Mutations in a minibinder against a DoxX family protein

The target was a DoxX family protein from an Actinomycetes bacterium.

Target sequence: MLSPRRAIGPFMAGMGVLHLAVPKVFAPAMPSYLPAHRELILLSGAVELVAGTATMHPRTRRAGRLLAAATIVAVFPANVEMAMHPERFPKLPGGRRTLIARLPLQVPMFFLALRAGGRD

Starting binder sequence: NHETLVEATAELLESIQSGDEDAHIRSLIRLVAQMIELSERIKEKVEEGLKSASGEEREGLEFALIFFDILIRIFKIFYNILERELENN

In silico complex, binder last:
């Protein structure tokens, strides 16, 4: 049975692969004012893939945890700013509710990221 | 470049299956280099957009510049950590 701490690495890696394999699925989450939406989707996927897979291996686990935690901290102000401007996401399912719902989820994700890969 | 990312992803996934720890770290380093390159390309396009932007669009692009500067620093630190890990083997 996979505990939440052991599951977050594979989940992040899987989400990363999805960004790279089917980037069009993630286009509605890209804000209209930013250029380079495809590059943003690919970057997001690469970050998740690298952080997720790094936490799955003991030798890179600590570095992966730090990358994941640092990026969550770095993106939180951006996510707040996006939640303040839902008109920039006309195709996003749920609109404002989706943008706002993401904010409280980042707190448990931050703490889980710091413990990704389990206790061992 | 999307094709380069796909190739690097396949290499990473193969390294996990092989159990070769150094190959795993090298694959991560390759992907992080691509992350840095992508971030710099996005930043360049944001800078180009700022030449004609005003109002809320300009404010959003200015925020994005700061955000990508921070991300690039984080990615470079992570790149250096991985390189040191490879050298310690």
């Amino acid at each position: 049975m996979l505990s939440p701490r052991r599951a977050i690495g594979p989940f992040m890696a899987g989400m990363g692969v999805l960004h790279l394999a089917v980037p069009k699925v993630f286009a509605p989450a890209m804000p209209s004012y930013l250029p380079a939406h495809r590059e943003l989707i690919l970057l997001s996927g690469a970050v998740e893939l690298v952080a997720g897979t790094a936490t799955m291996h003991p030798r890179t686990r600590r570095a992966g945890r730090l990358l994941a935690a640092a990026t969550i901290v770095a993106v939180f102000p951006a996510n707040v700013e996006m939640a303040m401007h839902p008109e920039r996401f006309p195709k996003l399912p749920g609109g404002r509710r989706t943008l706002i719902a993401r904010l409280p989820l980042q707190v448990p994700m931050f703490f889980l990221a710091l413990r990704a890969g389990g206790r061992d | 470049n999307h094709e380069t990312l796909v190739e690097a992803t396949a290499e990473l996934l193969e390294s996990i299956q092989s159990g070769d720890e150094d190959a795993h770290i090298r694959s991560l380093i390759r992907l992080v280099a691509q992350m840095i390159e992508l971030s710099e390309r996005i930043k360049e396009k944001v800078e180009e957009g700022l030449k004609s932007a005003s109002g809320e669009e300009r404010e959003g692009l200015e925020f994005a510049l700061i955000f990508f500067d921070i991300l690039i620093r984080i990615f470079k630190i992570f790149y250096n950590i991985l390189e040191r890990e490879l050298e310690n083997n």

All structures and binding effects here are model predictions, and experiments might show something different.

1. The first design carried T9->V, D22->E and K45->A, and came out level with the starting binder in the prediction. In the binder's first helix, V9 kept threonine's contact with target L49 but lost target L20. In the second helix, the mutations removed the salt bridges from D22 to target R59 and from K45 to target E39, so neither charge pair appeared essential. The starting binder remained the best design so far.

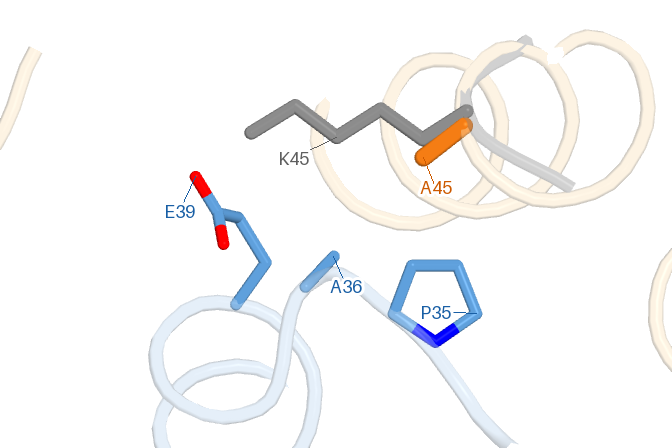
K45->A beside target P35, A36 and E39, with the old side chain in gray, the new one in orange and target residues in blue. These views use one predicted model apiece and draw its polar contacts as dashes; the text follows the consensus of the predictions, so the two can differ.

2. With L28->H, L38->W and F78->W, the design came out far behind in the prediction and was dropped. Binder L28 had rested against target V50, A54 and T60, L38 against target E39, L42 and L43, and F78 against target V50, A63 and L67. A polar histidine and two bulky tryptophans may have fitted these largely nonpolar surfaces poorly, but no reliable bound arrangement emerged to show which was responsible.

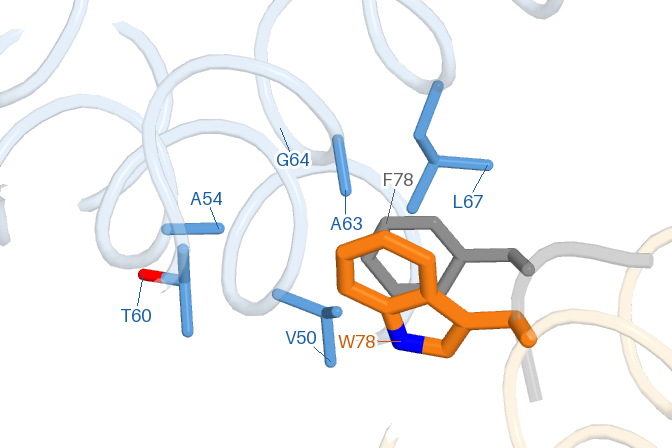
F78->W with target V50, A54, T60, A63, G64 and L67.

3. D22->R, F75->Q and E85->I left predicted binding about unchanged and were not kept. Binder positions 22 and 85 both lost their salt bridges to target R59. In the third helix, F75 had covered target L43, V47 and L67, whereas glutamine only grazed L43. The contacts did not explain why these losses cost so little.

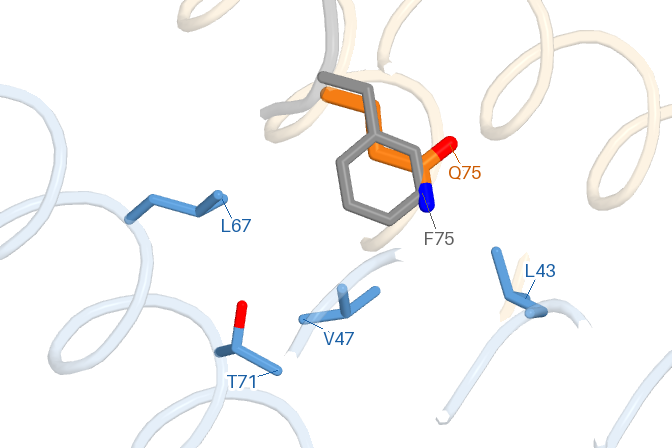
F75->Q with target L43, V47, L67 and T71.

4. The design with I42->M, F67->I and I74->Y was expected to be a weaker binder and was set aside. Binder M42 retained target E39 and L40 but lost L43. The smaller I67 hardly reached target A74 and V75, which the phenylalanine ring had covered. Although binder Y74 added target A74 to its contact with A70, the losses elsewhere may have mattered more.

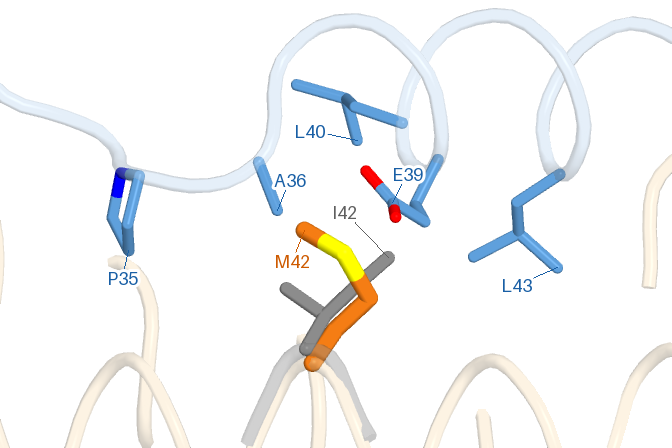
I42->M with target P35, A36, E39, L40 and L43.

5. E21->Q, F75->T and E85->A came out behind the starting binder in the prediction. Binder Q21 exchanged a salt bridge to target R59 for a hydrogen bond to target H57, A85 kept only a backbone hydrogen bond to R59, and T75 lost contact altogether. Since design 3 had tolerated similar losses at 75 and 85, the missing charge at 21 was a plausible cause, though it was not tested alone.

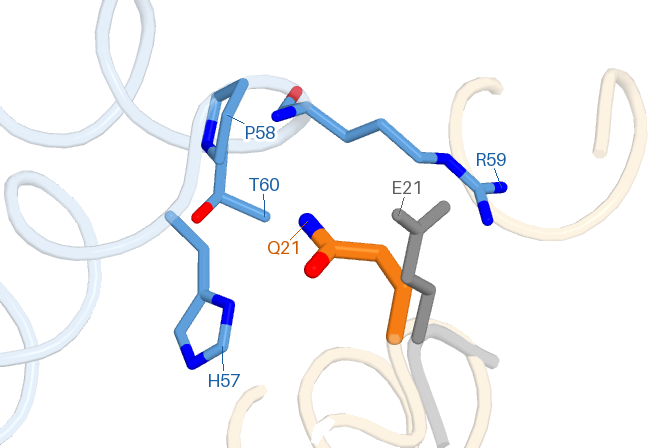
E21->Q with target H57, P58, R59 and T60.

6. S39->A, G55->E and N89->S made no clear difference to the prediction and were not retained. Binder position 39 only skimmed target L43 with either side chain, and loop position 55 made no lasting contact. At the binder's C-terminus, serine reached target R59 less well than asparagine had. These positions seemed peripheral.

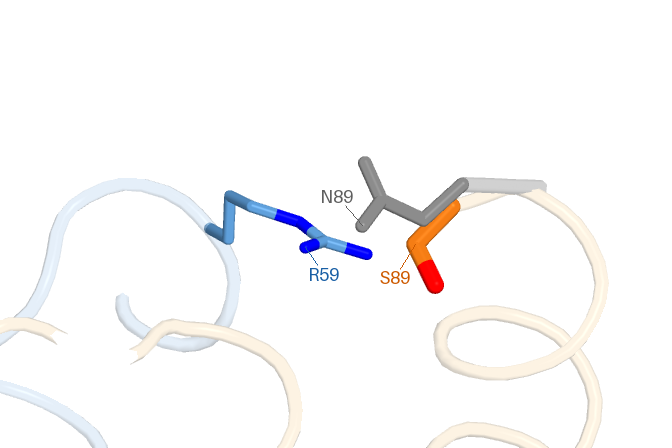
N89->S beside target R59.

7. A weaker binder was expected from V32->L, F63->Y and I74->N, so they were discarded. Binder L32, like the valine, just brushed target V50. In the third helix, Y63 lost phenylalanine's contacts with target P77 and A78, and N74 lost isoleucine's contact with target A70. Asparagine is short and polar, so it plausibly suited that nonpolar spot poorly.

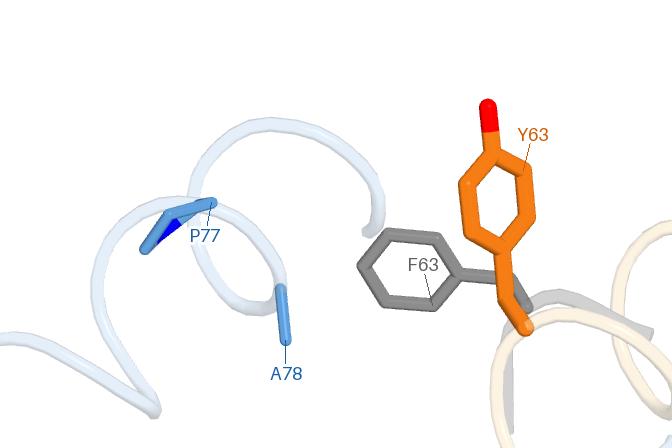
F63->Y with target P77 and A78.

8. T9->I, I42->V and F63->Y came out even with the starting binder in the prediction and were not kept. Binder I9 preserved the contacts with target L20 and L49, while V42 shifted from target E39, L40 and L43 to A36. This time binder Y63 lay against target P77 and A78 and hydrogen-bonded to their backbone. Tyrosine could therefore fit here, which suggested that its detachment in design 7 depended on the accompanying mutations.

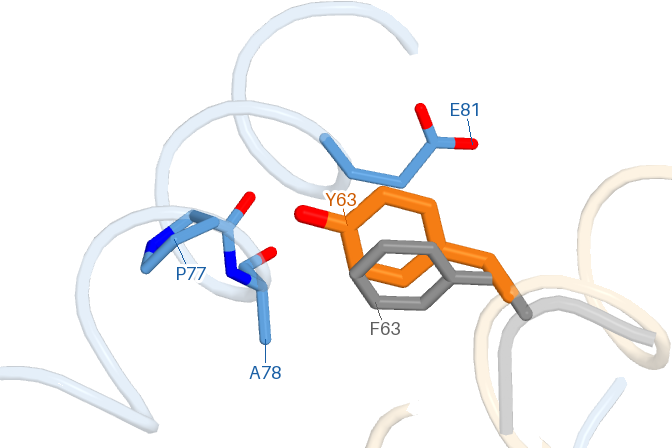
F63->Y with target P77, A78 and E81.

9. Predicted binding held steady with L12->I, D22->N and E85->L, and the starting binder stayed in place. Binder I12 kept target T53 but lost L49. Both N22 and L85 gave up salt bridges to target R59, although L85 kept its backbone hydrogen bond and gained contact with target T60. As in design 3, these two acids seemed dispensable while binder E21 remained.

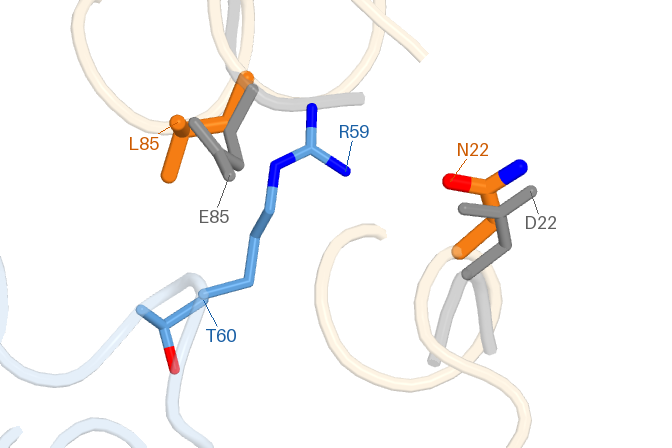
E85->L and D22->N with target R59 and T60.

10. The combination of E21->M, L28->M and I42->F fell behind in the prediction and was dropped. Binder M21 still lay against target H57 and R59 but could not form a salt bridge, and M28 lost target V50. Binder F42 traded target E39 and L43 for the loop residues L34, P35 and A36. Each position had figured in an earlier setback, so the cost could not be pinned on one.

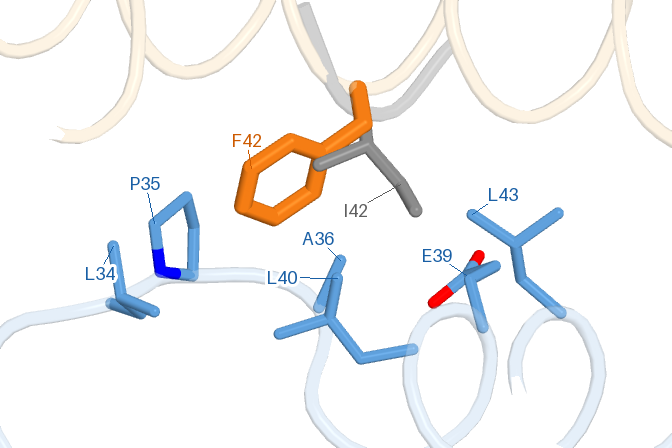
I42->F with target L34, P35, A36, E39, L40 and L43.

11. F68->L, F75->M and F78->V tied with the starting binder in the prediction and were not adopted. Binder L68 and M75 kept only faint contact with target L43 and L67, respectively, while V78 moved to target L66. Meanwhile binder L82 gained target T60 and A63, and binder E57 reached target Y33. These new contacts may have offset the loss of three aromatic rings.

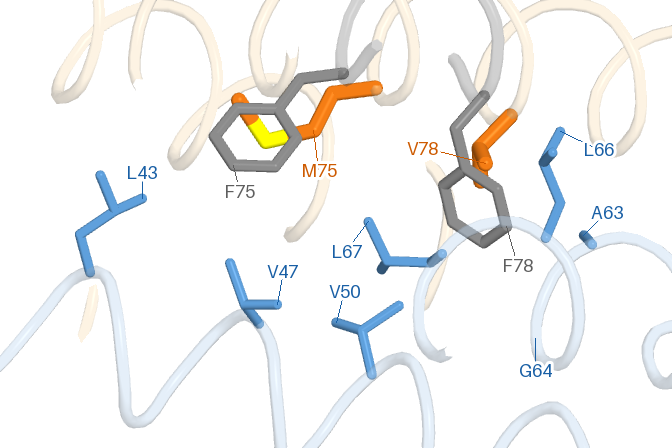
F78->V and F75->M with target L43, V47, V50, A63, G64, L66 and L67.

12. With L12->F, V46->E and E85->R, the design was expected to be a far weaker binder and was discarded. No dependable complex was predicted, so only the old contacts offered clues. Binder F12 may have crowded target L49 and T53, E46 put a charge where valine had met target P35, and R85 risked repelling target R59.

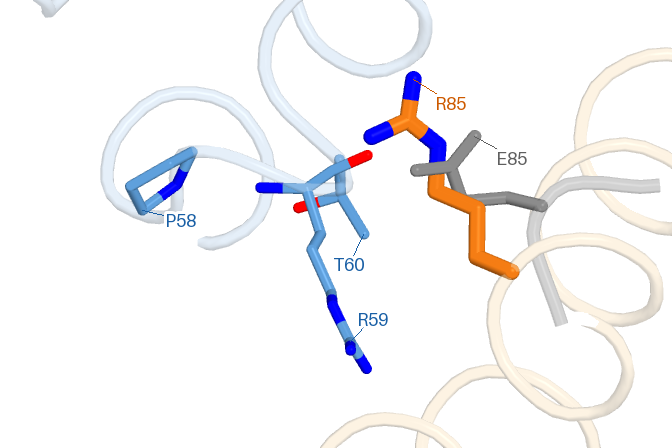
E85->R with target P58, R59 and T60.

13. E57->H, L71->M and F78->V came out ahead in the prediction. Binder E57 had made no lasting contact, but histidine lay against target Y33 and hydrogen-bonded to its backbone. Binder L71 had only grazed target A74, whereas the longer, flexible methionine settled against target T71. Binder V78 retained target L67 while losing V50 and A63, and binder I81 and L82 gained A63, with L82 also reaching target T60. The smaller valine may have let this end of the helix seat differently, as in design 11. All three mutations were carried forward in the new best design so far.

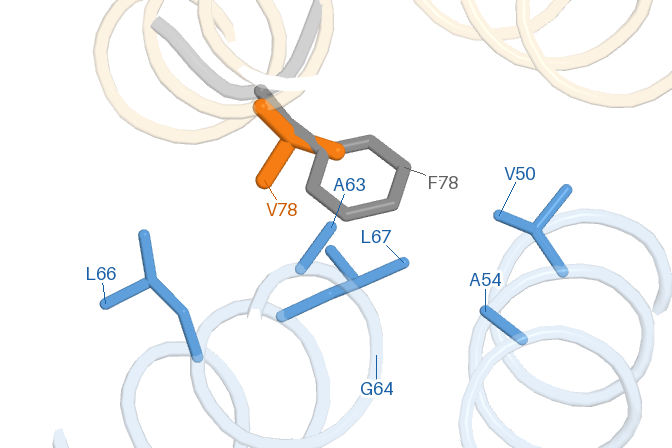
F78->V with target V50, A54, A63, G64, L66 and L67.

14. Adding V6->Q, T9->G and G49->R gave a design expected to be a stronger binder than design 13. Neither binder V6 nor G49 had made steady contact. Now Q6 touched target L20 and L42 and hydrogen-bonded to the L20 backbone, a bond that binder H2 gave up. Binder R49 lay along target P35 and hydrogen-bonded to the backbone of Y33 and L34, a natural role for arginine beside a loop's exposed carbonyls. Binder G9 largely lost target L20 and L49, but may have made room for L5 and L13 in the same helix to reach target A46 and V17, respectively. This became the best design so far, with all three mutations kept.

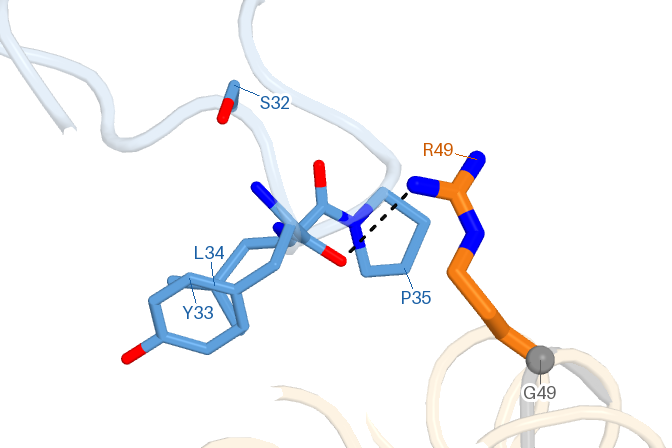
G49->R with target S32, Y33, L34 and P35.

15. E56->S, I74->R and L82->N came out behind design 14 in the prediction and were dropped. Binder S56 escaped the like charge of target E87 but exchanged a salt bridge to target R88 for a backbone hydrogen bond. Binder R74 still touched target A70, now with a charged side chain, and N82 largely lost target T60 and A63. Placing polar residues against these alanines was one plausible cost.

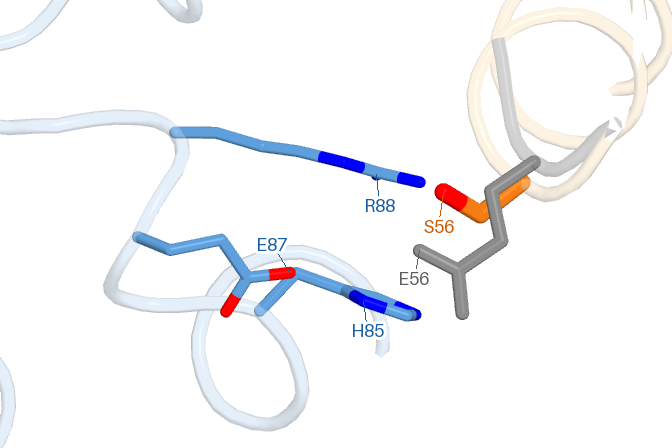
E56->S with target H85, E87 and R88.

16. No real change in binding was predicted for K45->W, H57->M and I77->Y, so design 14 stood. Binder W45 replaced lysine's salt bridge to target E39 with packing against A36 and E39, echoing the tolerance seen in design 1. Binder M57 loosened the contact with target Y33, while Y77 made fuller contact with target L66, perhaps in compensation.

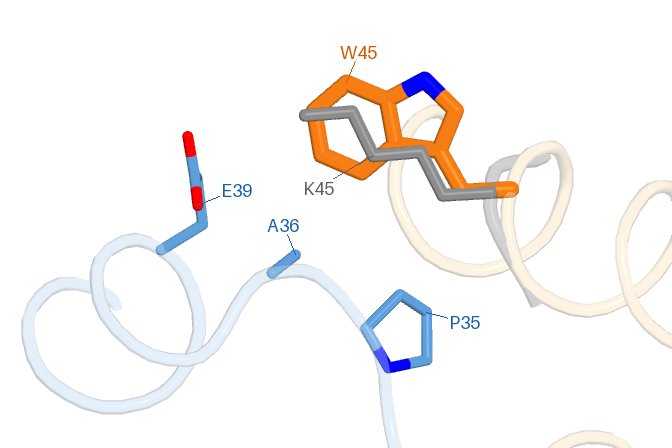
K45->W with target P35, A36 and E39.

17. L61->F, F68->D and E85->L came out on a par with design 14 in the prediction and were not kept. The larger binder F61 extended from target Y33 to L34, while D68 lost target L40. As in design 9, binder L85 traded its salt bridge to target R59 for contact with T60. The tolerance of aspartate suggested that the ring at 68 contributed little.

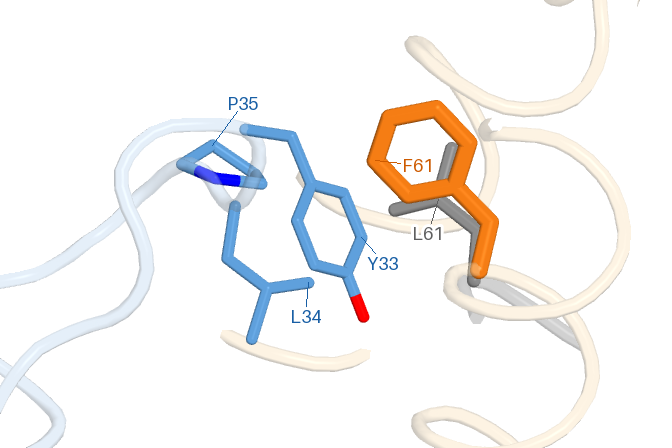
L61->F with target Y33, L34 and P35.

18. The prediction was essentially unchanged by H24->L, I74->V and I77->R, which were not retained. Binder L24 preserved the contact with target H57, and R77 reached target L66 better than isoleucine had. Binder V74 still covered target A70. Unlike the tyrosine, asparagine and arginine tried there, valine kept the position compact and nonpolar, which may explain why it was tolerated.

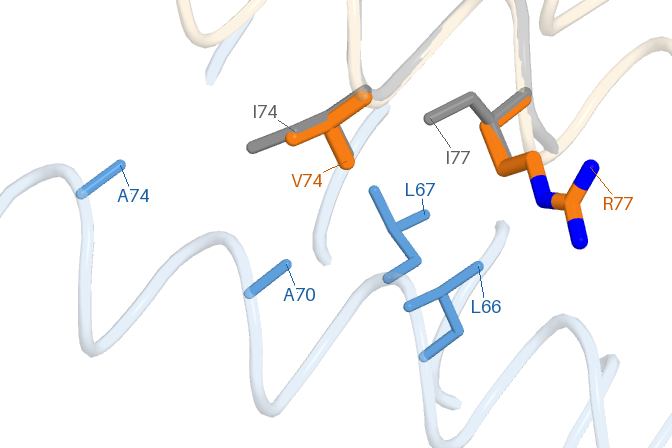
I74->V and I77->R with target L66, L67, A70 and A74.

19. H2->K, L13->F and F68->K were expected to make a weaker binder than design 14 and were discarded. Binder position 2 made no stable contact before or after. Binder F13 lost leucine's contact with target V17, and K68 only skimmed target L40 and L43. Because leucine and aspartate had been tolerated at 68, the cause was more likely the change at 13, or something particular to lysine, than the missing ring at 68.

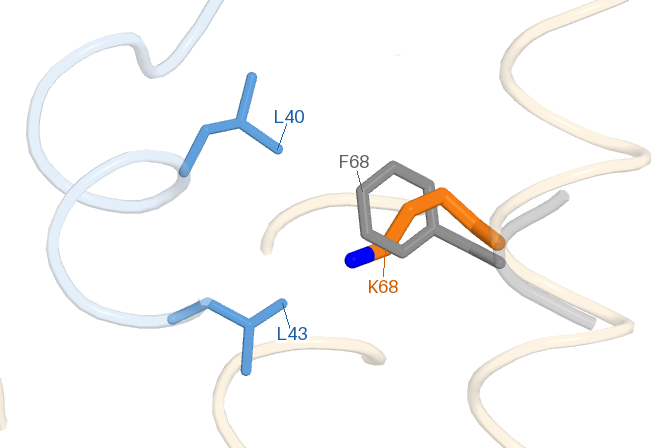
F68->K with target L40 and L43.

Design 14 was the best overall and was expected to be a stronger binder than the start. It carried V6->Q, T9->G, G49->R, E57->H, L71->M and F78->V.

Final binder sequence: NHETLQEAGAELLESIQSGDEDAHIRSLIRLVAQMIELSERIKEKVEERLKSASGEHREGLEFALIFFDIMIRIFKIVYNILERELENN

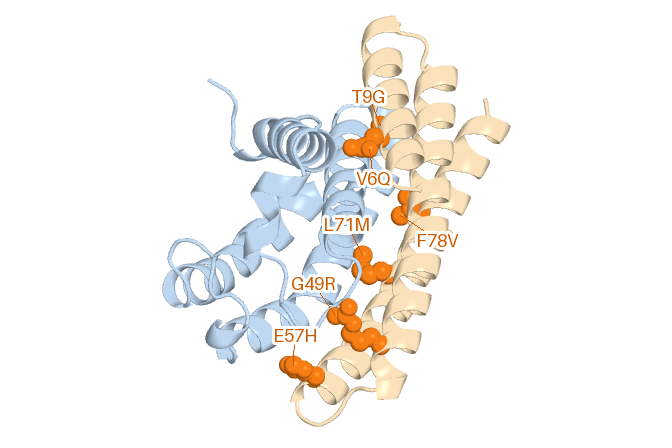
The whole final complex, with the target in pale blue, the binder in pale orange and the side chains that differ from the start as orange spheres.

Taken together, the predictions favored a nonpolar binder face of modest bulk along the target's helices. Binder L28, L31 and M35 covered the surface around target V50, L38 and I42 lay near target E39, and L13 met target V17. Along the third helix, binder F63, F67, M71, I74, V78 and L82 followed the target from A78 back to T60. A compact aliphatic residue was favored at 74, and valine served well at 78.

At the edges, the predictions favored side chains that could reach the target's backbone: binder Q6 for target L20, and R49 for target Y33 and L34, with binder H57 also against Y33. They also favored keeping an acid at binder 21 opposite target R59, and possibly at 56 opposite target R88. The salt bridges from binder 22, 45 and 85 appeared optional.

The predictions argued against large aromatics at binder 12, 13, 38 and 42, tryptophan at 78, polar residues at 28, 74 and 82, an acid at 46 and arginine at 85. Because every mutation was tested with others, these preferences remain inferences about each position.